# Substitutions in an antibody Fv against an HPr domain-containing protein

The target was an HPr domain-containing protein from Eubacteriales.

Target sequence: MSEFFVSLSSIEDVRQFVNAATCCPCEVDVLSGRYVIDAKSIMGLFSLDLSHPVKVEVHGSDADRSAFEQSVAAFEVKQTQ

Starting Fv, numbered sequentially along each chain: VH: QVQLQESGAEVMKPGASVKISCKATGYAFLALLAEWMKQRPGGGLEYIGEIFLFLGITYYNEKFKGKATFTADTSSNTAYMQLSSLTSEDSAVYYCARTNIFGTYWGQGTTLTVSS VL: DIELTQSPATLSVTPGDSVSLSCRASQSVDDYLHWYQQKSHEPPRLLIKYATTLVSGIPSRFSGSGSGTDFTLSINSVETEDFGMYFCGQSDSNPMTFGGGTKLEIK

Predicted starting complex, target first:
């Protein structure tokens, strides 16, 4: 529940995702293997290989987590292997 | 398409220092992560570490702390690795890899030979 | 450090044979496992990223499978250009580590 996966396949996808994250009252992390990046940092996300889905961790209330997940639902994908 | 150019081969004496460059051009939009690897003849690859060019954040494999130093010039999209106090154990091919949101791209390698 | 153990060390085959190369990690790396080909005097060439994703421009006879600790690179109908070294690398944990390699050679 506190984590899900997204696919961000274009510069515009990243911009939209960061905008949504900036509106989230919680801290939101994007994880790509060994890297943990602040979802509100567009330059941080641009430094990641996004050709593979990344994990999103929302650090807040269940309501805040749900609202954020819904706001980025267009990018959400099934957990990868 | 990202194009990478590493600096040319180097022959150095023990005790010297060398600085290897890795320039990204072409479709190099935000190739903002540089990673460095070492490969000795007949051997496997070793990860030296990485630098986030724009953020300035670095990671060094413990085996290479004090040996390798990463810097960057963001205006030319160039990453640098300096190797200090060279010994024959530093003779190897050094690869850089650069990452943008579309993937990771490897350079052609820089051969370093350290001999007396 | 996560150890990657590749087997076999050498695999001798005739062109047209199908082969599987193994990479085993000392702890789970999820799907952050990548396969590289390296021919003499060339940089490594990425074949498969994230365990199963074929890199653009790589022939479809290459495929990857596995997750966690056990990974396989498969080559369906080996061609003469495929002979060389193959190694796996993991990007799940720092430091990144690489396997010792499997040499694919002509029988």
């Amino acid at each position: 529940m506190s984590e899900f996966f997204v696919s961000l396949s274009s510069i515009e996808d990243v911009r939209q995702f960061v905008n949504a994250a900036t509106c989230c009252p919680c801290e939101v992390d994007v994880l790509s293997g060994r890297y943990v990046i602040d979802a509100k940092s567009i330059m941080g996300l641009f430094s990641l290989d996004l050709s593979h889905p990344v994990k999103v961790e929302v650090h807040g209330s269940d309501a805040d987590r749900s609202a954020f997940e819904q706001s980025v639902a267009a990018f959400e994908v099934k957990q990868t292997q | 398409q990202v194009q990478l150019q590493e600096s040319g081969a180097e022959v150095m004496k023990p005790g010297a220092s060398v600085k290897i460059s890795c320039k990204a051009t072409g479709y190099a939009f935000l190739a903002l992560l540089a990673e460095w690897m070492k490969q000795r003849p007949g051997g496997g690859l070793e990860y030296i570490g990485e630098i986030f060019l724009f953020l300035g954040i670095t990671y060094y494999n413990e085996k290479f702390k004090g040996k390798a130093t990463f810097t960057a010039d963001t205006s030319s999209n160039t990453a640098y690795m300096q190797l200090s106090s060279l010994t024959s154990e530093d003779s190897a091919v050094y690869y850089c890899a650069r990452t943008n949101i579309f993937g990771t791209y490897w350079g052609q390698g820089t051969t370093l030979t350290v001999s007396s | 450090d996560i150890e990657l153990t590749q087997s076999p060390a050498t695999l001798s085959v005739t062109p047209g044979d199908s082969v599987s190369l193994s990479c085993r990690a000392s702890q789970s790396v999820d799907d952050y496992l990548h396969w590289y080909q390296q021919k003499s005097h060339e940089p490594p060439r990425l074949l498969i990223k994230y365990a199963t994703t074929l890199v653009s421009g790589i022939p479809s006879r290459f495929s990857g499978s596995g997750s966690g600790t056990d990974f396989t690179l498969s080559i369906n109908s080996v061609e003469t250009e495929d002979f060389g070294m193959y190694f796996c690398g993991q990007s799940d944990s720092n430091p990144m580590t690489f396997g010792g390699g499997t040499k694919l050679e002509i029988k």

All structures and binding outcomes described here were predicted by computation, not measured.

## CDR-L2 and CDR-H1

In design 1, what VL Y50L produced was weaker predicted binding, so the starting Fv remained the running best. The CDR-L2 tyrosine had hydrogen-bonded to target D49 and rested against target D49 and H52. Leucine, with no hydroxyl or ring, kept only the histidine contact. VL D31 and Y32 also lost their contacts with that histidine, and VL S91 lost a hydrogen bond to target R34, suggesting that the tyrosine supported a wider network.

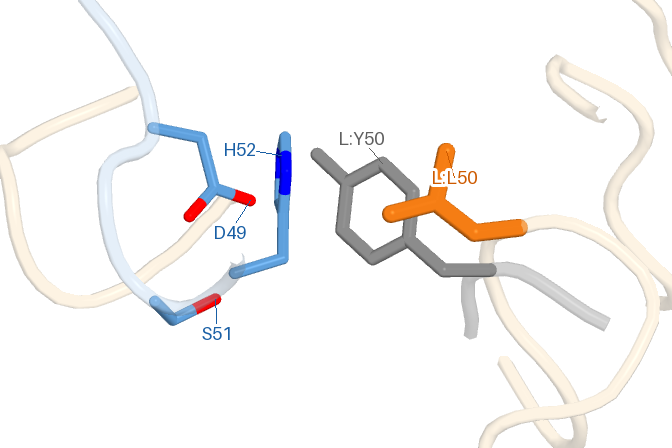
VL Y50L is shown with target D49, S51 and H52, with the old side chain gray, the new one orange and target residues blue. Dashes in these pictures mark polar contacts in a single prediction; only those that persist from model to model count as bonds in the text.

Design 2 made the CDR-H1 substitution VH L30I, and the modelled hold on the target was neither tighter nor looser. Leucine had only grazed target F46, and its isomer made no stable contact, so there was probably little to lose. The substitution was not kept.

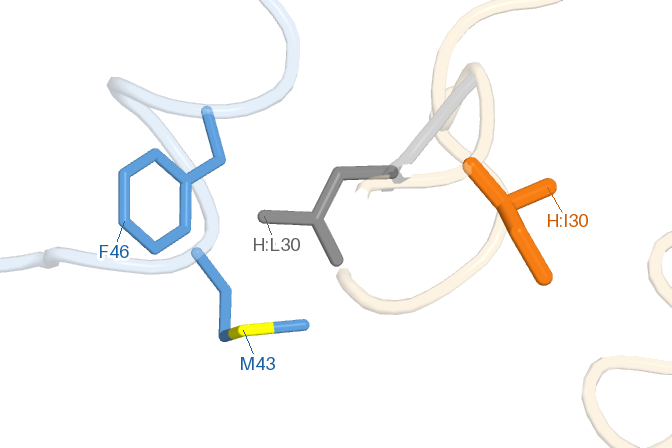
VH L30I is shown with target M43 and F46.

## CDR-H3 and CDR-H1

VH G103T, in design 3, weakened predicted binding and was dropped. The CDR-H3 glycine had lain just within reach of target D49 and S51, whereas threonine engaged neither. VH F102 gained packing against target S9, but VH I101 lost its main-chain hydrogen bond with target S51. A branched side chain may have disturbed a loop shape that glycine allowed.

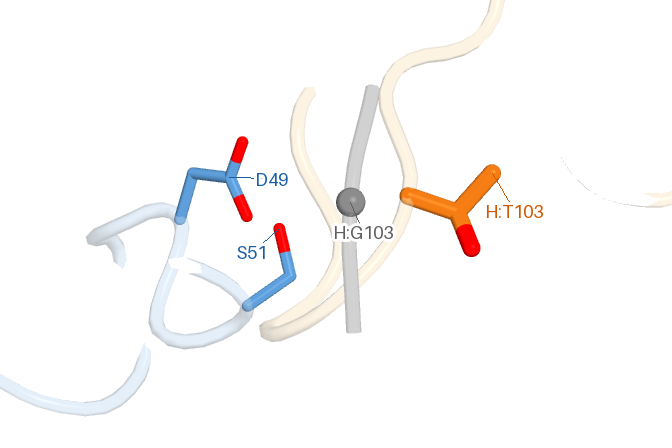
VH G103T is shown with target D49 and S51.

Predicted affinity for design 4, the VH L32P variant, went up, making it the running best. Proline retained the CDR-H1 leucine's contacts with target F46 and S47 and added target M43, while neighbouring VH L33 gained contact with target S47. Because its ring restricts the backbone, proline may have settled the loop against this largely nonpolar helical surface.

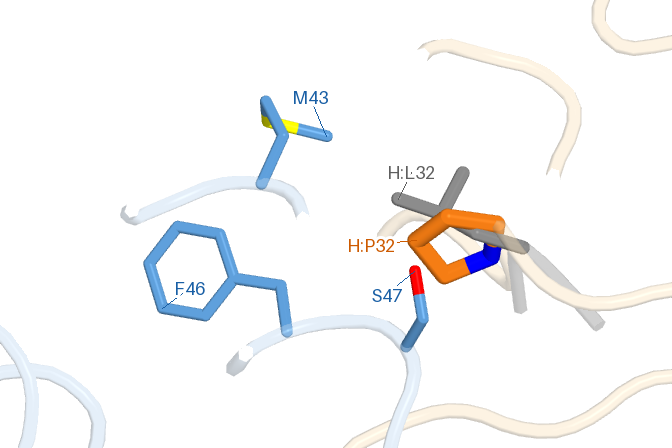
VH L32P is shown with target M43, F46 and S47.

## CDR-L3, CDR-H3 and CDR-L1

What VL S93W produced in design 5 was essentially unaltered predicted binding, and the running best stood. Like serine, tryptophan at this CDR-L3 position only brushed target R34, so its large ring added no real packing. Elsewhere, VH E50 gained a salt bridge to that arginine and VL S91 lost a hydrogen bond to it, changes that may have offset each other.

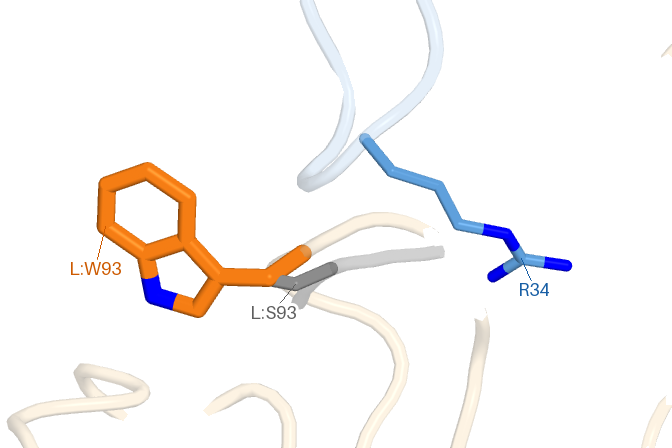
VL S93W is shown with target R34.

The change in design 6 was VH N100V, and its computed effect was a looser hold. The CDR-H3 asparagine had made glancing contact with target F46, L48 and D49, which valine did not sustain. VH F102 gained packing against target S9, S10 and L50, while VH I101 lost contact with target S10. This pointed to an unfavorable rearrangement of the loop, and asparagine was retained.

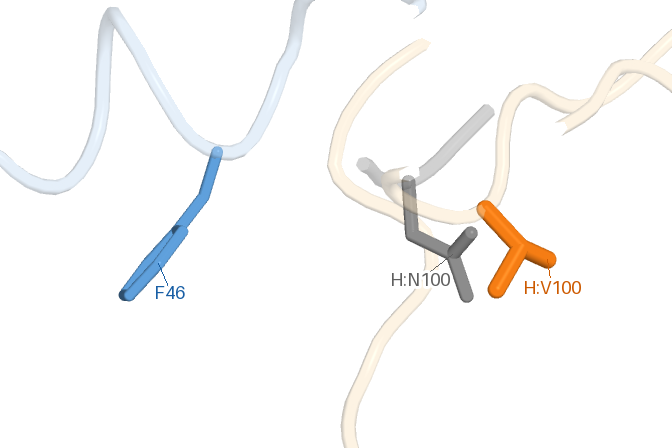
VH N100V is shown with target F46.

VH G103K, in design 7, weakened modelled binding and was discarded. Glycine had skimmed target D49, but lysine formed no lasting contact with it despite the complementary charge. VH I101 gained a main-chain hydrogen bond with target F46 but lost target S10, and VH F29 came away from target I11. Together with the threonine result, this suggested that the position needed glycine's small size or flexibility.

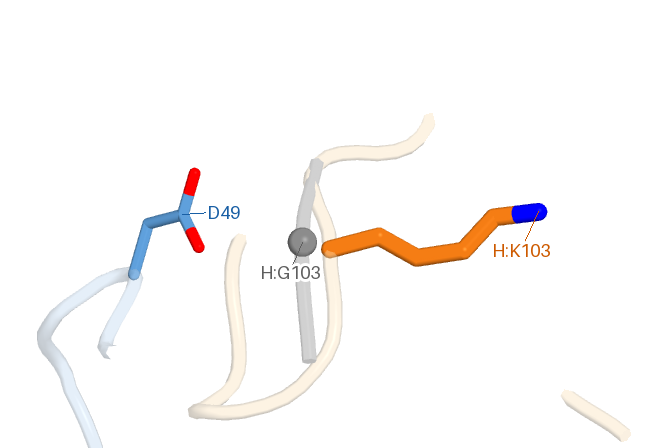
VH G103K is shown with target D49.

For design 8, VH F102L + VL Y32W + VL N94D, predicted affinity fell sharply, and none of the substitutions was kept. In CDR-H3, leucine gave up phenylalanine's marginal contacts with target S9, D49 and S51. In CDR-L1, tryptophan still lay against target S32, G33 and H52 but lacked tyrosine's hydrogen bond to the target G33 backbone. In CDR-L3, aspartate replaced a hydrogen bond to target R34 with a salt bridge.

VH E50 also gained a salt bridge to that arginine, VL S91 lost a hydrogen bond to it, and VH I101 exchanged a main-chain bond with target L50 for one with target F46. The decline could not be assigned to any one substitution, but the added charge pairs did not prevent it.

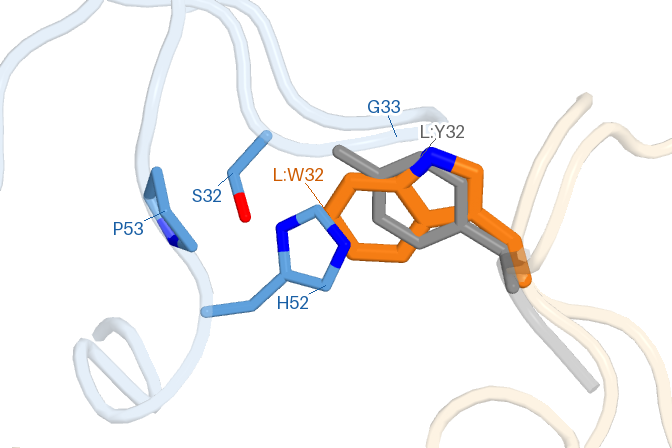
VL Y32W is shown with target S32, G33, H52 and P53.

In design 9, VL D92N produced about the same predicted binding as the running best and was not adopted. Both aspartate and asparagine at this CDR-L3 position bonded to target R34 backbone to backbone. Such a bond does not use the side chain, which probably explained why removing the charge mattered little.

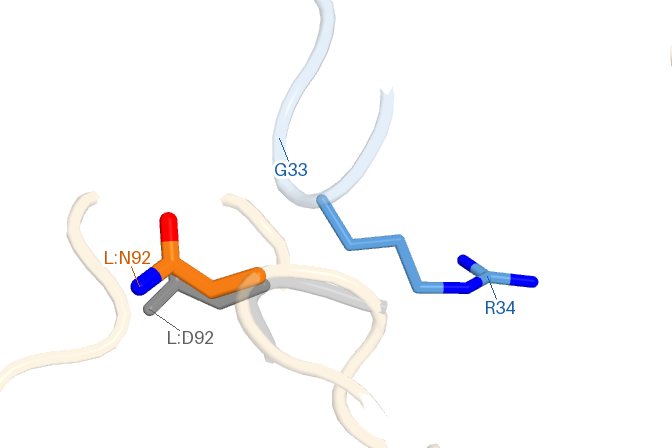
VL D92N is shown with target G33 and R34.

## CDR-H2 and the VL loops

Design 10 introduced VH E50D, and the modelled hold on the target became tighter. The CDR-H2 glutamate had made polar contacts with target R34 and Y35 in the starting Fv, but in the running best it merely packed against the tyrosine. Aspartate kept that packing and hydrogen-bonded to target Y35, as framework residue VH Y47 now did too. The shorter side chain presumably placed the same charge at a better distance. The running best now carried VH L32P + VH E50D.

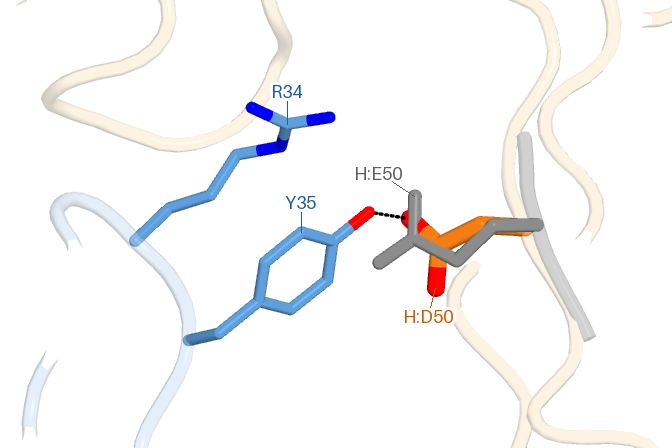
VH E50D is shown with target R34 and Y35.

VH F52V, in design 11, greatly weakened predicted binding and was rejected. The CDR-H2 phenylalanine had spanned target strand residues Y35 and I37 and target helix residue S47, whereas valine reached only the serine. VH Y47 lost its bond to target Y35, and VH P32 lost contact with target M43. New contacts, including a salt bridge from VH D50 to target R34, apparently could not replace a ring bridging strand and helix.

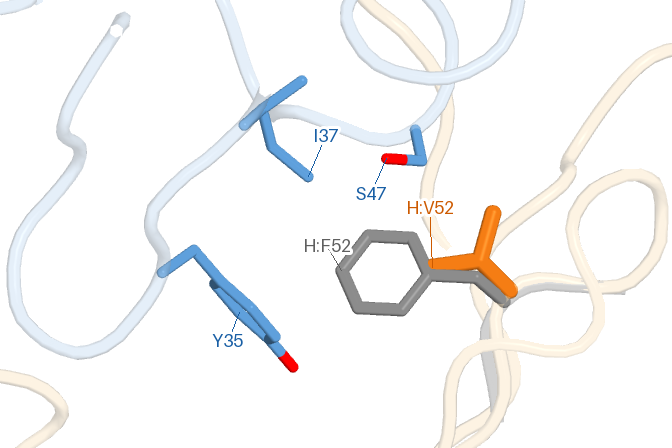
VH F52V is shown with target Y35, I37 and S47.

Predicted affinity for design 12, the VH F54M variant, went down, and phenylalanine stayed. Either residue at this CDR-H2 position lay against target M43, but with methionine present, VH P32 lost its packing against target M43 and F46. The rigid ring may have organized this shared patch better than a flexible chain could.

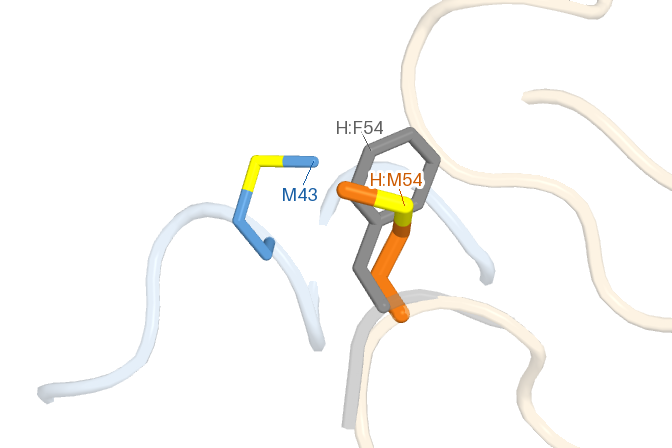
VH F54M is shown with target M43.

What VH L55F + VL D31Y + VL S93G produced in design 13 was weaker predicted binding, leaving the running best unchanged. In CDR-H2, phenylalanine pressed against target M43 and G44, which leucine had only skirted. In CDR-L1, tyrosine traded aspartate's hydrogen bonds with target H52 and T80 for one to the target P53 backbone. Glycine in CDR-L3, like serine, remained at the fringe of target R34.

Among other shifts, the salt bridge to target R34 passed from VH E35 to VH D50, which lost its bond to target Y35, and VH I101 lost its main-chain bond with target S51. This design alone could not show which substitution was responsible.

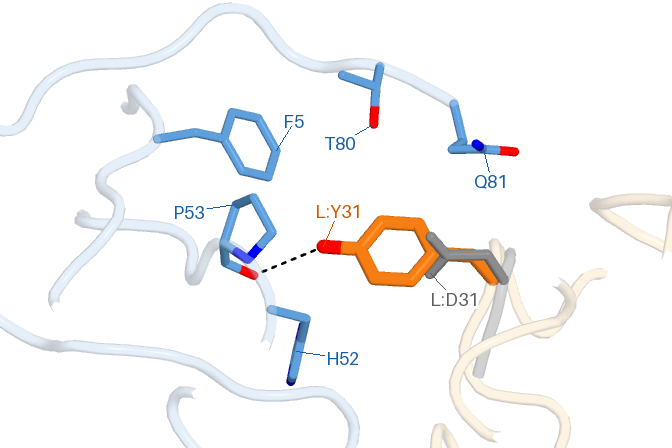
VL D31Y is shown with target F5, H52, P53, T80 and Q81.

The change in design 14 was VH F52L, and the computed hold was far looser, so it was not kept. Like valine, leucine retained target S47 but lost target Y35 and I37, and the bond from VH Y47 to target Y35 again disappeared. Since a larger aliphatic residue also failed, the position seemed to need the reach and flat face of the ring.

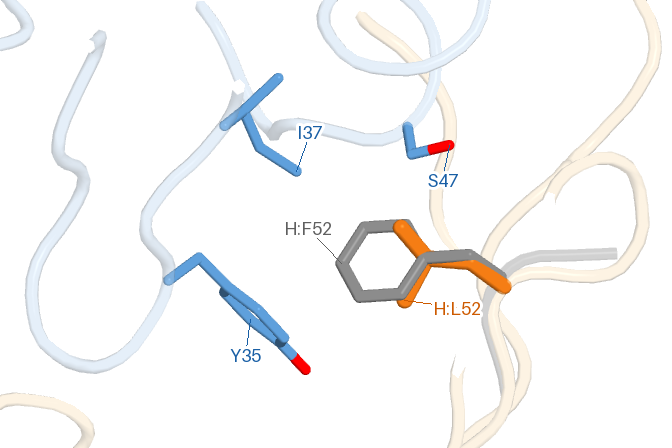
VH F52L is shown with target Y35, I37 and S47.

VH L55F alone, in design 15, greatly weakened predicted binding and was set aside. Leucine's light contacts with target I37, S41, M43 and G44 gave way to firmer packing against target M43 and G44, with no losses elsewhere. The contacts did not explain the decline, although crowding at the helix was possible. The penalty exceeded that in design 13, hinting that the accompanying VL substitutions had softened it.

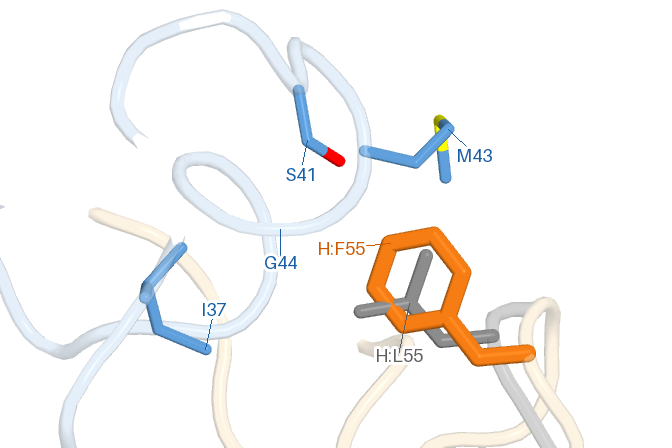
VH L55F is shown with target I37, S41, M43 and G44.

## CDR-H1 and CDR-L3

For design 16, VH A31V + VL D92N + VL S93W, predicted affinity went up, and all three substitutions were carried forward. Neither alanine nor valine at the CDR-H1 position made stable target contact. In CDR-L3, asparagine preserved the main-chain bond with target R34, and tryptophan, like serine, scarcely met that arginine. Elsewhere, VH T99 lost contact with target L48, so the contacts offered no explanation for the gain. Each VL substitution had been neutral in an earlier background, but VH A31V was never tested alone, and the credit belonged only to the combination.

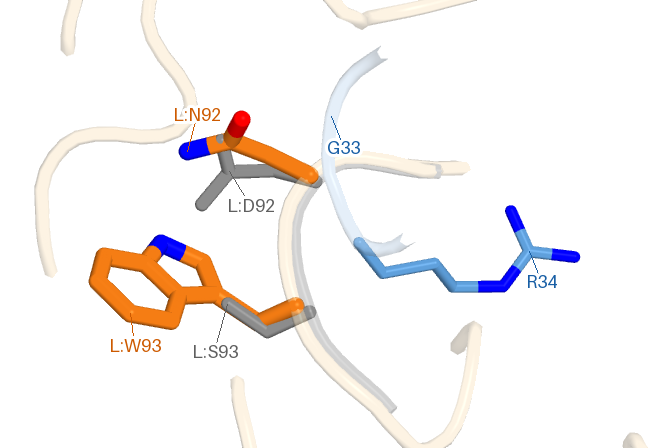
VL D92N + VL S93W is shown with target G33 and R34.

## The interface as a whole

Design 16 was the overall best, carrying VH A31V + VH L32P + VH E50D + VL D92N + VL S93W. Its predicted binding was far better than that of the starting Fv, and its interface was modelled with confidence.

Final sequence: VH: QVQLQESGAEVMKPGASVKISCKATGYAFLVPLAEWMKQRPGGGLEYIGDIFLFLGITYYNEKFKGKATFTADTSSNTAYMQLSSLTSEDSAVYYCARTNIFGTYWGQGTTLTVSS VL: DIELTQSPATLSVTPGDSVSLSCRASQSVDDYLHWYQQKSHEPPRLLIKYATTLVSGIPSRFSGSGSGTDFTLSINSVETEDFGMYFCGQSNWNPMTFGGGTKLEIK

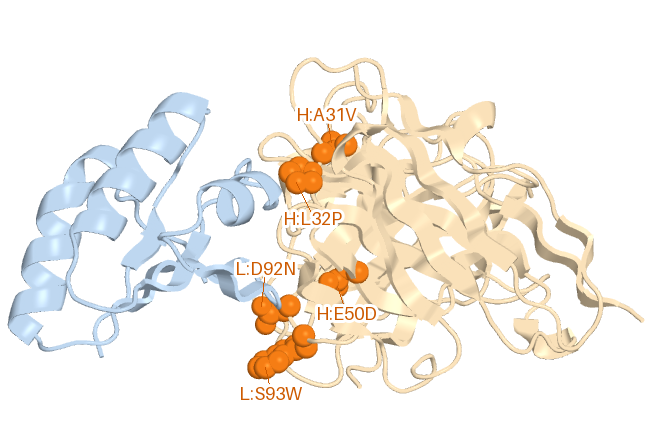
The final complex is shown with the target pale blue, the binder pale orange and side chains that differ from the start as orange spheres.

Along the target helix bearing M43, F46 and S47, the predictions favored shape-matched nonpolar residues: proline at VH 32, phenylalanine at VH 54 and especially phenylalanine at VH 52, which also reached target Y35 and I37. Around target R34 and Y35, they favored the short acid VH D50, within a polar network that included VH E35, VH Y47, VL N94 and the CDR-L3 backbone. Near target D49 and H52, they favored tyrosine at VL 50. VH I101, never itself varied, supplied nonpolar packing and main-chain bonds to target L48, L50 and S51, apparently supported by VH N100 and G103. VL 92 and 93 tolerated the single substitutions tried.

The predictions disfavored replacing the aromatic rings at VH 52, VH 54 or VL 50 with the non-aromatic residues tested, enlarging VH L55 to phenylalanine, placing valine at VH 100 or adding a side chain at VH 103. Extra packing or a new salt bridge was not by itself a sign of tighter predicted binding.